The target is a dinitrogenase iron-molybdenum cofactor biosynthesis domain-containing protein from Thermococcaceae.

Target sequence: MHIVVATTRGGLDDFVSQHFGRAQTFTVVDVDESGNITDVRVVPNPAHSAPRAAGIQAAQFCIDNGANAVIAGTFGPNASQVLQTAGIKFISVPPMMTVEQAIKTFLHEEL

Starting antibody Fv, numbered sequentially along each chain: VH: EVQLVESGGGLVQPGGSLRLSCAASGFTSDLGPAHWVRQAPGKGLEWVAATSKYGSATTYADSVKGRFTISADTSKNTAYLQMNSLRAEDTAVYYCARTSPRVGGFFPYWGQGTLVTVSS VL: DIQMTQSPSSLSASVGDRVTITCRASQSVEDELAWYQQKPGKAPKLLIYSASKLQSGVPSRFSGSRSGTDFTLTISSLQPEDFATYYCQQIHRGLTFGQGTKVEIK

Predicted starting complex, target first:
Amino acid sequence: MHIVVATTRGGLDDFVSQHFGRAQTFTVVDVDESGNITDVRVVPNPAHSAPRAAGIQAAQFCIDNGANAVIAGTFGPNASQVLQTAGIKFISVPPMMTVEQAIKTFLHEEL
Amino acid sequence: EVQLVESGGGLVQPGGSLRLSCAASGFTSDLGPAHWVRQAPGKGLEWVAATSKYGSATTYADSVKGRFTISADTSKNTAYLQMNSLRAEDTAVYYCARTSPRVGGFFPYWGQGTLVTVSS
Amino acid sequence: DIQMTQSPSSLSASVGDRVTITCRASQSVEDELAWYQQKPGKAPKLLIYSASKLQSGVPSRFSGSRSGTDFTLTISSLQPEDFATYYCQQIHRGLTFGQGTKVEIK
Repeated sequence: MHIVVATTRGGLDDFVSQHFGRAQTFTVVDVDESGNITDVRVVPNPAHSAPRAAGIQAAQFCIDNGANAVIAGTFGPNASQVLQTAGIKFISVPPMMTVEQAIKTFLHEEL
Repeated sequence: EVQLVESGGGLVQPGGSLRLSCAASGFTSDLGPAHWVRQAPGKGLEWVAATSKYGSATTYADSVKGRFTISADTSKNTAYLQMNSLRAEDTAVYYCARTSPRVGGFFPYWGQGTLVTVSS
Repeated sequence: DIQMTQSPSSLSASVGDRVTITCRASQSVEDELAWYQQKPGKAPKLLIYSASKLQSGVPSRFSGSRSGTDFTLTISSLQPEDFATYYCQQIHRGLTFGQGTKVEIK
């Protein structure tokens, strides 16, 4: 399972970014069938500095990276529509939740 | 079970400093970010600051930005709140609170509180 | 910031009464609301999370519900140990507590 999490600096100990489209980075987390984290990498969000339509561009970036699920604090309506149309699950989490905590919460609900 | 114990409160003059500690014990592997929440005498609860488990991310209430610093020492399972430039309105009981994945961003775990009094 | 307004600010009730406390958010917080109980000299205790989920070890006489931006904590049959102050907390945007509701036993 390939989970993309909106972050600032990135990593498992970073807080999930409040806004999906203009997040500074994405933390990409691979999870095996047993729920174990097998890989973590941080990539720049190409939409962070977009002049407009950052939410659509960020959603397309997640699609192009093969995301199965996306986690952020909030998703705009355009980003939500793109992700829903692509069949990608997207989850909002409250502020001050870490990437690791959000992953564990998501996996607890799905497993 | 998880236990949180705050320490470091006391009486201090305006402009002074204190460092609060919050030591976690018990089953700590699933503990989330550490938070400080304060309560002035006879008043309600006010969130103060949060740190991620290993200290990589921090955030503060506007009322304490630039004066307070939250940190974490995972080798001691302890979070700290360094309070500088203390003011009379900082007088409160300071609680340590922590989250868990089971209840998301809410606070199932609280310490007993430590009293900070800022007075001439 | 999202303001959380509790009502009433205090109430008196008898053992066995049904008690309701309301918390209104200034804007939508979805289900990202909790209720805490605080007894004098003690830390808050989580009762209800995610608007309506009962925390482990909390008696079933406590329940929470949501209607839009209005949230209700209900104690179905007040017990002597329920004398306390109750706070709601939203975590949807920022982290904000209501001002509290003091429940006094007649």

All structures and binding effects here are computed predictions, not measurements.

Does lysine in place of heavy Gly104 leave binding unchanged? No, predicted binding goes up. Both residues make the same backbone hydrogen bond from CDR-H3 to target Gln101, so the contacts don't explain the gain. The lysine joins the parent sequence, the best design so far.

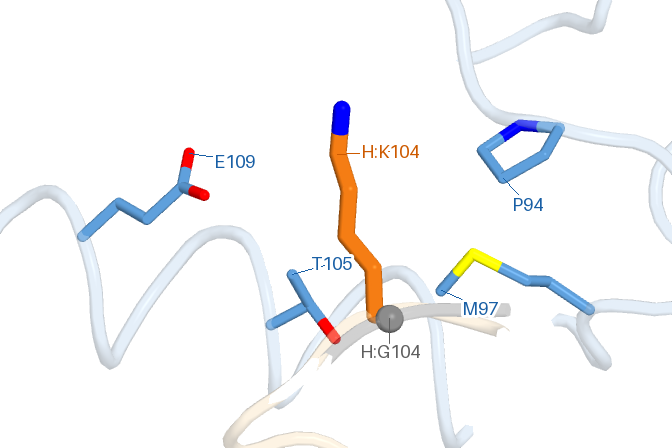
Lysine in place of heavy Gly104 near target Thr105 and Glu109, with the old residue gray, the new one orange and the target blue. Each close-up shows one of several predicted models, with close polar atoms joined by dashes; the text goes by what most predictions agree on, which may be fewer bonds.

Do threonine in place of heavy Ser56 and aspartate in place of heavy Thr58 make a better binder? No, the prediction is on par with the parent sequence, which stands. Threonine keeps serine's hydrogen bonds to target Arg9 and Asp13 and adds contact with Asp14. Heavy position 58 only grazes target Phe15 either way.

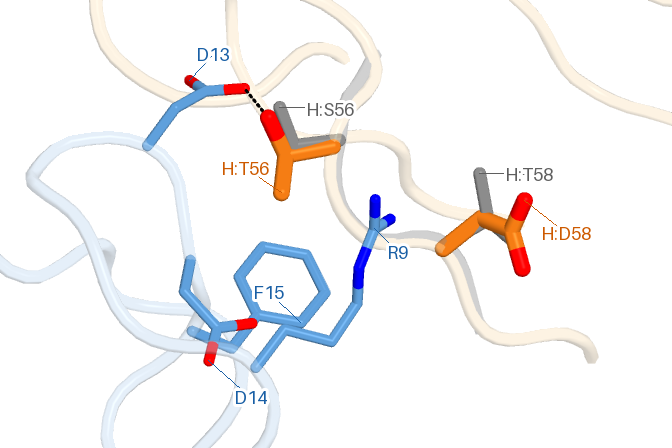
Heavy Thr56 and Asp58 with target Arg9, Asp13, Asp14 and Phe15.

How does the antibody bind with arginine in place of heavy Tyr54 and tryptophan in place of heavy Pro101? It is predicted to bind more tightly, and both mutations are kept. Arginine adds salt bridges to target Asp13 and Glu100. Proline already rested on target Gln101 and Lys104, and the broad tryptophan ring extends that contact along the helix to Thr105 and His108. Heavy Lys104 also now pairs with target Glu109. Any of these could contribute.

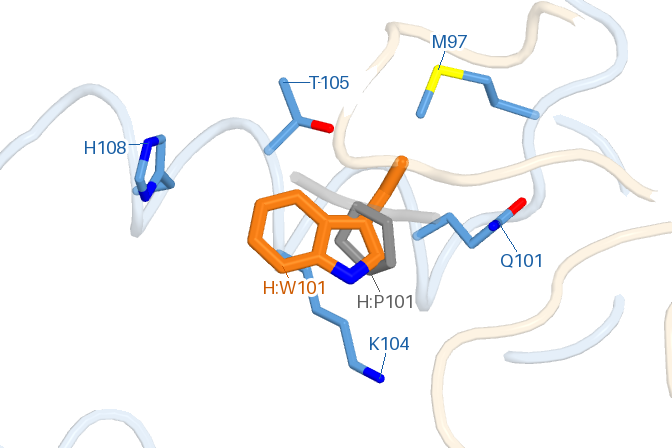
Tryptophan in place of heavy Pro101 with target Gln101, Lys104, Thr105 and His108.

Does proline in place of both heavy Ser29 and heavy Ser100 leave binding unchanged? No, predicted binding falls sharply, and both serines stay. Neither had much target contact, but neighboring heavy Trp101 loses its backbone hydrogen bond to target Thr105, and heavy Pro33 leaves target Thr98. Proline restricts the backbone, so one or both mutations may distort the loops.

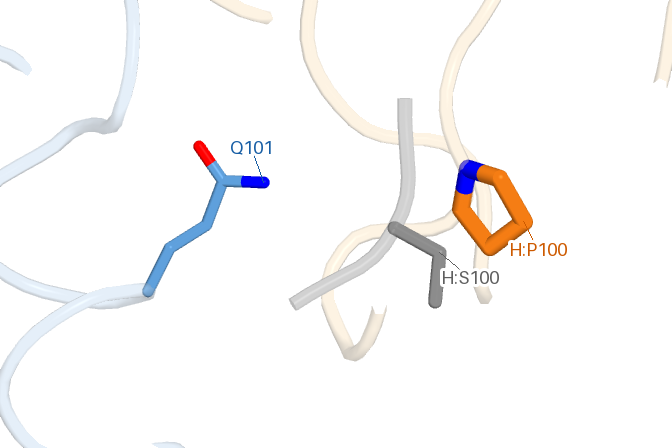
Proline in place of heavy Ser100 near target Gln101.

Does arginine in place of light Glu32 make a better binder? No, the two are modelled as equals, and the parent sequence stands. Glutamate simply lay against target Pro94, while arginine also hydrogen bonds to target Ser92 and the backbone of Gly73 and Val93. Heavy Trp101 loses its bond to target Thr105, which may offset these additions.

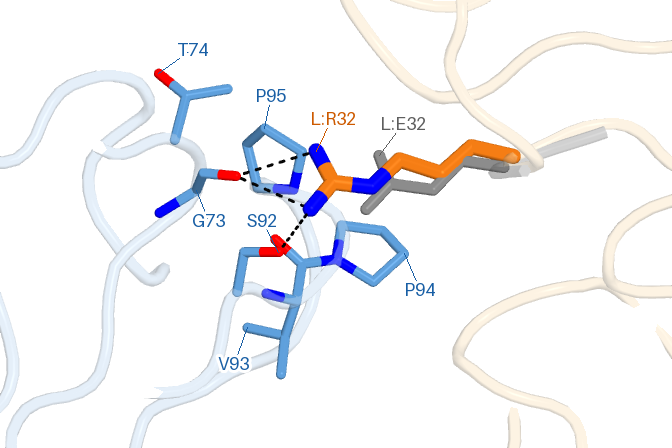
Arginine in place of light Glu32 with target Gly73, Ser92, Val93 and Pro94.

What happens with aspartate in place of light Glu30, arginine in place of light Glu32 and threonine in place of light Ser52? Predicted binding matches the parent sequence, so none is kept. Arginine again reaches the backbone of target Gly73 and Val93, and heavy Trp101 again loses its hydrogen bond. The other two positions have no lasting target contact before or after.

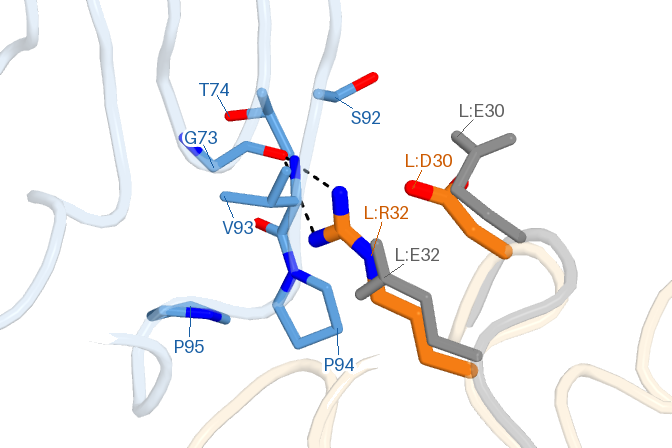
Light Asp30 and Arg32 shown with target Gly73, Val93 and Pro94.

Is binding unchanged with glycine in place of heavy Ala50, arginine in place of light Glu32 and glutamate in place of light Arg93? No, predicted binding rises, and all three enter the parent sequence. Light Arg32 now bonds to target Gln18 as well as the Gly73 and Val93 backbone, and heavy Thr99 bonds to target Gln101. Glycine gives up faint contact with target Phe15 and Met96, while glutamate only brushes Gln18. Since arginine alone made no difference, its companions probably matter, perhaps by letting the loops settle differently.

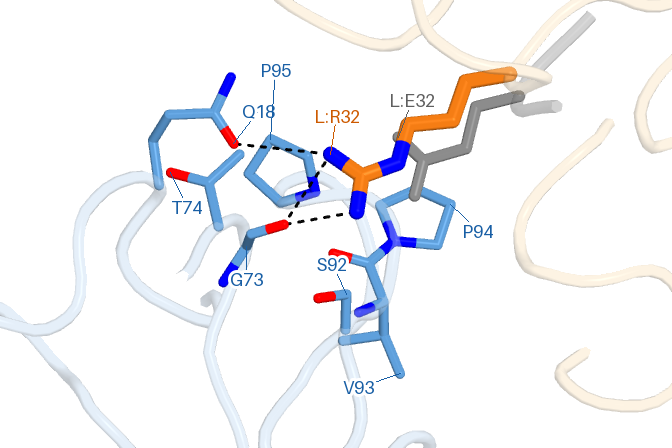
Arginine in place of light Glu32 with target Gln18, Gly73, Val93 and Pro94.

Do arginine in place of heavy Ser29, glutamine in place of heavy Lys53 and serine in place of heavy Gly55 make a better binder? No, the prediction is level, and the parent sequence stands. Glutamine gains a hydrogen bond to target Thr98, but heavy Thr99 loses its own to target Gln101. Heavy positions 53 and 55 still hold target Asp13 through their backbones, and position 29 stays peripheral.

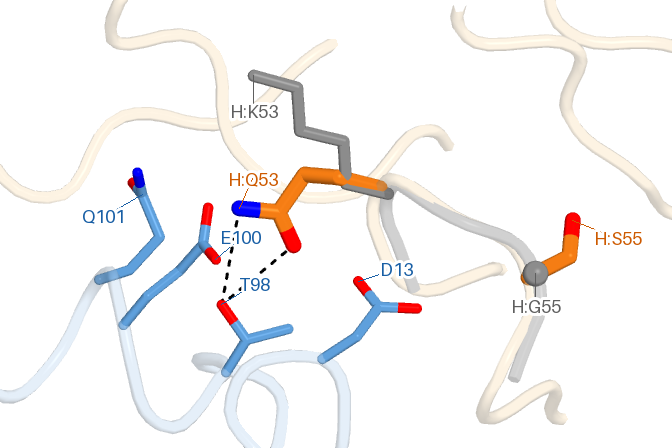
Heavy Gln53 and Ser55 with target Asp13, Thr98 and Glu100.

How does the antibody fare with tyrosine in place of heavy Arg54, aspartate in place of heavy Ser100 and tyrosine in place of light Glu30? It is expected to bind like the parent sequence, and none is adopted. Heavy position 54 loses both salt bridges but keeps its backbone bond to target Asp13, while heavy Asp100 hardly meets the target. Light Tyr30 settles on target Thr74. Either the bridges are worth little or new contact compensates.

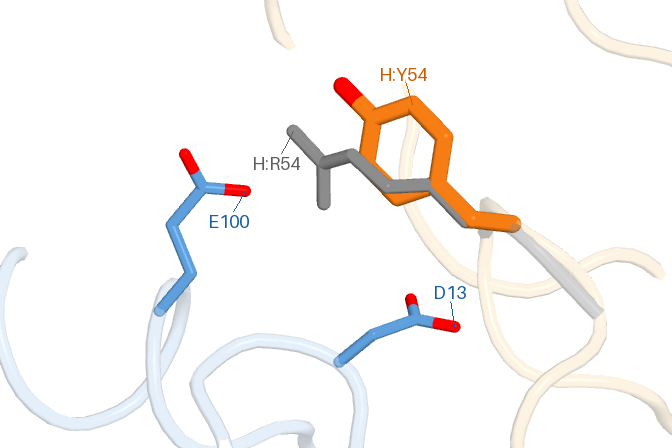
Tyrosine in place of heavy Arg54 with target Asp13 and Glu100.

Do histidine in place of light Glu30 and leucine in place of light Arg32 leave binding unchanged? No, predicted binding drops, and both are discarded. Leucine still touches target Pro94 but cannot hydrogen bond to Gln18, Gly73 or Val93, a likely cost. Histidine finds no steady partner, and light His92 also loses its bond to target Gln18.

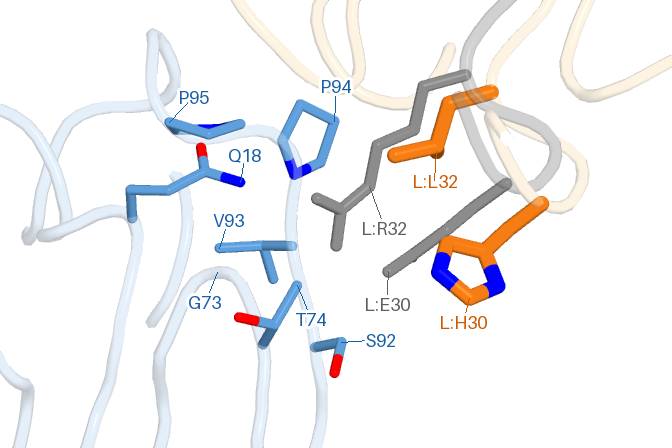
Light His30 and Leu32 shown with target Gln18, Gly73, Val93 and Pro94.

Do tyrosine in place of heavy Asp30, lysine in place of heavy Thr51 and glutamine in place of light Arg32 make a better binder? No, it is predicted to be poorer, so the parent sequence stands. Tyrosine forfeits a salt bridge to target Lys104, and lysine, like threonine, only skims target Phe15. Glutamine is polar but shorter than arginine, and keeps only the contact with target Pro94. Heavy Arg54 also loses its bridge to target Asp13, so the cost may be shared.

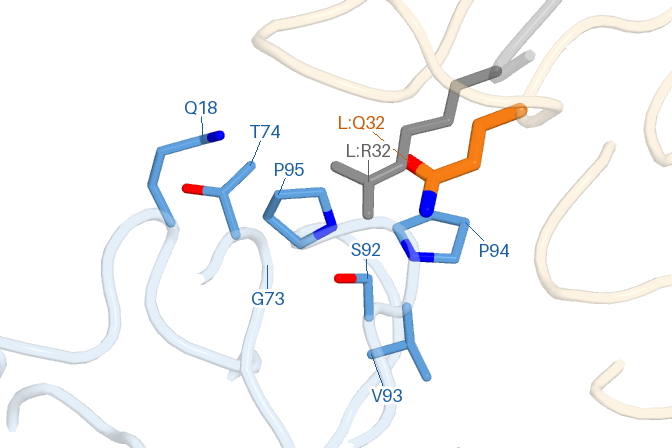
Glutamine in place of light Arg32 with target Gln18, Gly73, Val93 and Pro94.

How does arginine in place of heavy Ser56 compare? Modelled binding is about the same, and serine stays. Arginine spreads over target Arg9, Asp13 and Asp14 and bonds to the Gly10 backbone. However, it gives up serine's side-chain bond to target Asp13 and brings positive charge near Arg9, which may cancel the benefit.

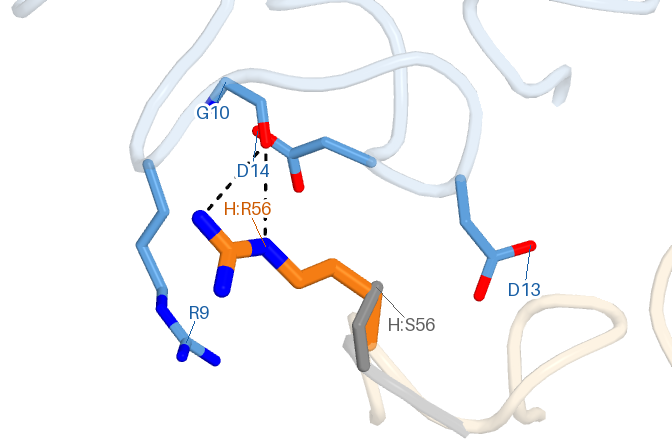
Arginine in place of heavy Ser56 with target Arg9, Gly10, Asp13 and Asp14.

Do glutamate in place of heavy Ala57 and tyrosine in place of light Arg32 leave binding unchanged? No, predicted binding weakens, and neither is kept. Glutamate retains alanine's contact with target Phe15 and pairs with Arg9, but sits near the like-charged Asp14, and heavy Gly55 loses its bond to target Asp13. Tyrosine keeps arginine's bonds to the target backbone and covers more surface, yet drops the bond to Gln18. Either mutation could be responsible.

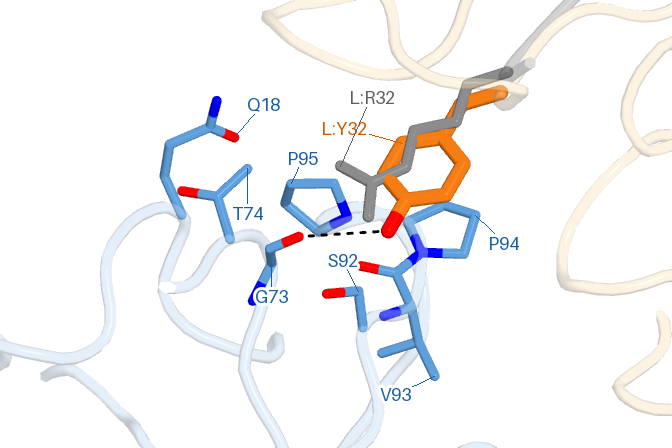
Tyrosine in place of light Arg32 with target Gln18, Gly73, Val93 and Pro94.

Do lysine in place of heavy Gly55, methionine in place of heavy Ala57 and lysine in place of heavy Gly105 make a better binder? No, it is predicted to be far poorer, and all are rejected. The original small residues lie beside target Asp13, Phe15 and Met97, respectively. Crowding is plausible, but the variant has no reliable modelled position on the target, so its contacts cannot be read.

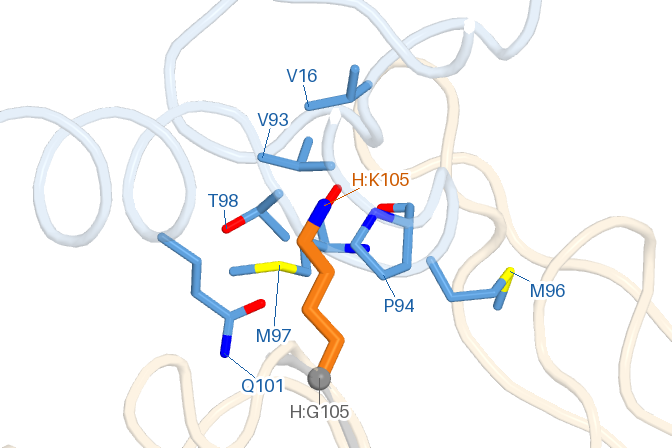
Lysine in place of heavy Gly105, overlaid on the parent sequence's pose near target Met96, Met97 and Thr98.

What comes of asparagine in place of heavy Arg54, leucine in place of heavy Lys104 and valine in place of light His92? Binding is predicted to weaken, and the parent sequence stands. The two heavy mutations remove salt bridges to target Asp13, Glu100 and Glu109, while valine loses a backbone bond to target Gln18. Since heavy Arg54 was replaced earlier without a net loss, the other two are likelier causes, though neither is isolated.

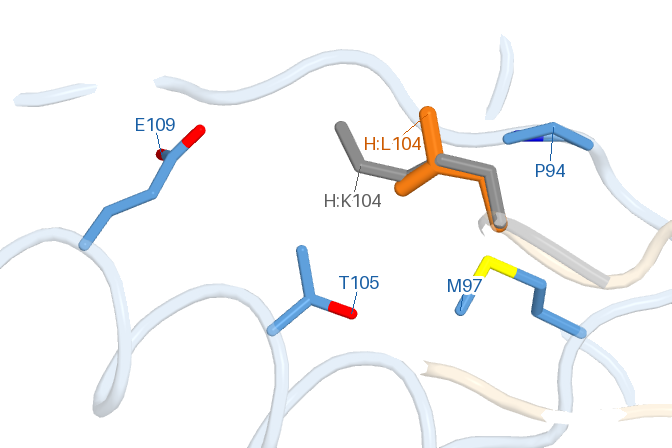
Leucine in place of heavy Lys104 with target Met97, Thr105 and Glu109.

Is binding unchanged with leucine in place of heavy Pro33, lysine in place of heavy Ser52 and histidine in place of heavy Gly105? No, predicted binding falls steeply, and none is kept. The proline rested on target Phe15 and Thr98, the serine bonded to both the backbone and side chain of target Asp13, and the glycine skirted target Met97. Larger residues may not fit here, though no trustworthy pose emerges to show it.

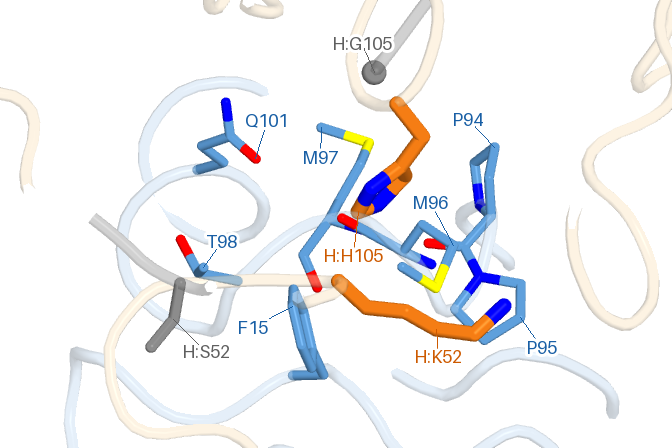
Heavy Lys52 and His105, overlaid on the parent sequence's pose near target Phe15, Met96 and Met97.

Do asparagine in place of heavy Gly32, alanine in place of heavy Gly55 and methionine in place of light Ile91 make a better binder? No, the prediction is on par, and the parent sequence stands. Methionine adds target Met96 to isoleucine's contact with Pro94, while asparagine stays marginal. Alanine loses the backbone bond to target Asp13, and heavy Pro33 shifts from target Phe15 and Thr98 to Gln101, so gains and losses may balance.

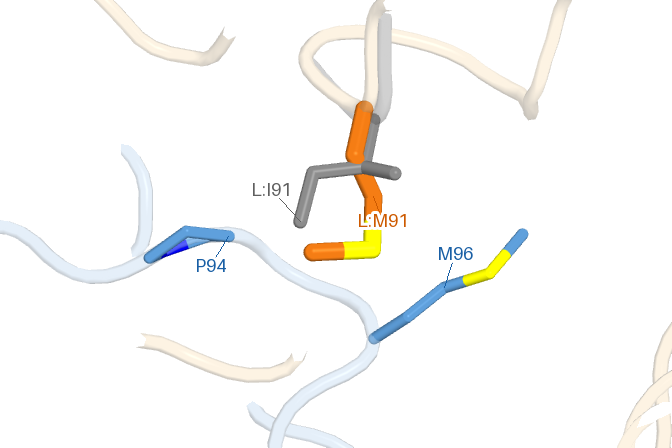
Methionine in place of light Ile91 with target Pro94 and Met96.

The best design carries heavy Gly50, Arg54, Trp101 and Lys104 with light Arg32 and Glu93. It has a confidently modelled interface and is predicted to bind far better than the starting antibody.

Final sequence: VH: EVQLVESGGGLVQPGGSLRLSCAASGFTSDLGPAHWVRQAPGKGLEWVAGTSKRGSATTYADSVKGRFTISADTSKNTAYLQMNSLRAEDTAVYYCARTSWRVKGFFPYWGQGTLVTVSS VL: DIQMTQSPSSLSASVGDRVTITCRASQSVEDRLAWYQQKPGKAPKLLIYSASKLQSGVPSRFSGSRSGTDFTLTISSLQPEDFATYYCQQIHEGLTFGQGTKVEIK

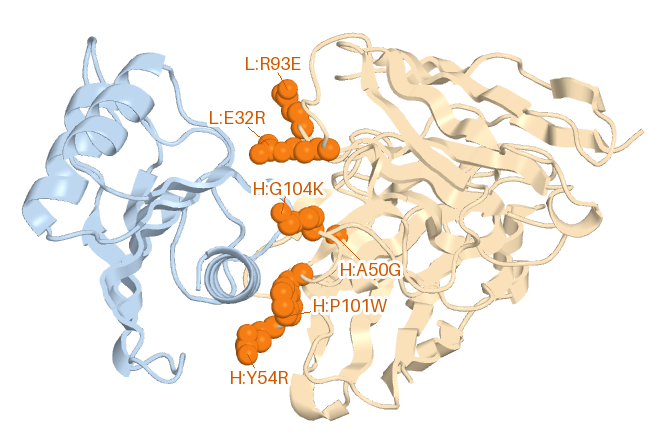
The final complex, with the target pale blue, the antibody pale orange and side chains that differ from the start as orange spheres.

The predictions favor a binder that cradles target Asp13 with the backbone of heavy residues 53 to 56 and the small hydroxyl side chains of heavy Ser52 and Ser56, while compact heavy Pro33 and Ala57 cover target Phe15. Along the target helix, they favor a broad aromatic at heavy 101, lysine at heavy 104 facing target Glu109, and an acid at heavy 30 facing target Lys104. Heavy Arg54 suits the nearby acids but appears replaceable.

On the light chain, Ile91 supplies nonpolar contact with target Pro94. Position 32 is best served by arginine, a long hydrogen bond donor that reaches target Gln18 and exposed backbone, though its predicted benefit appears only alongside heavy Gly50 and light Glu93.

The predictions argue against paired prolines at heavy 29 and 100, and against enlarging several small interface residues at once, especially in combinations that include heavy Gly105. Extra contacts alone often bring no predicted gain when existing hydrogen bonds are lost.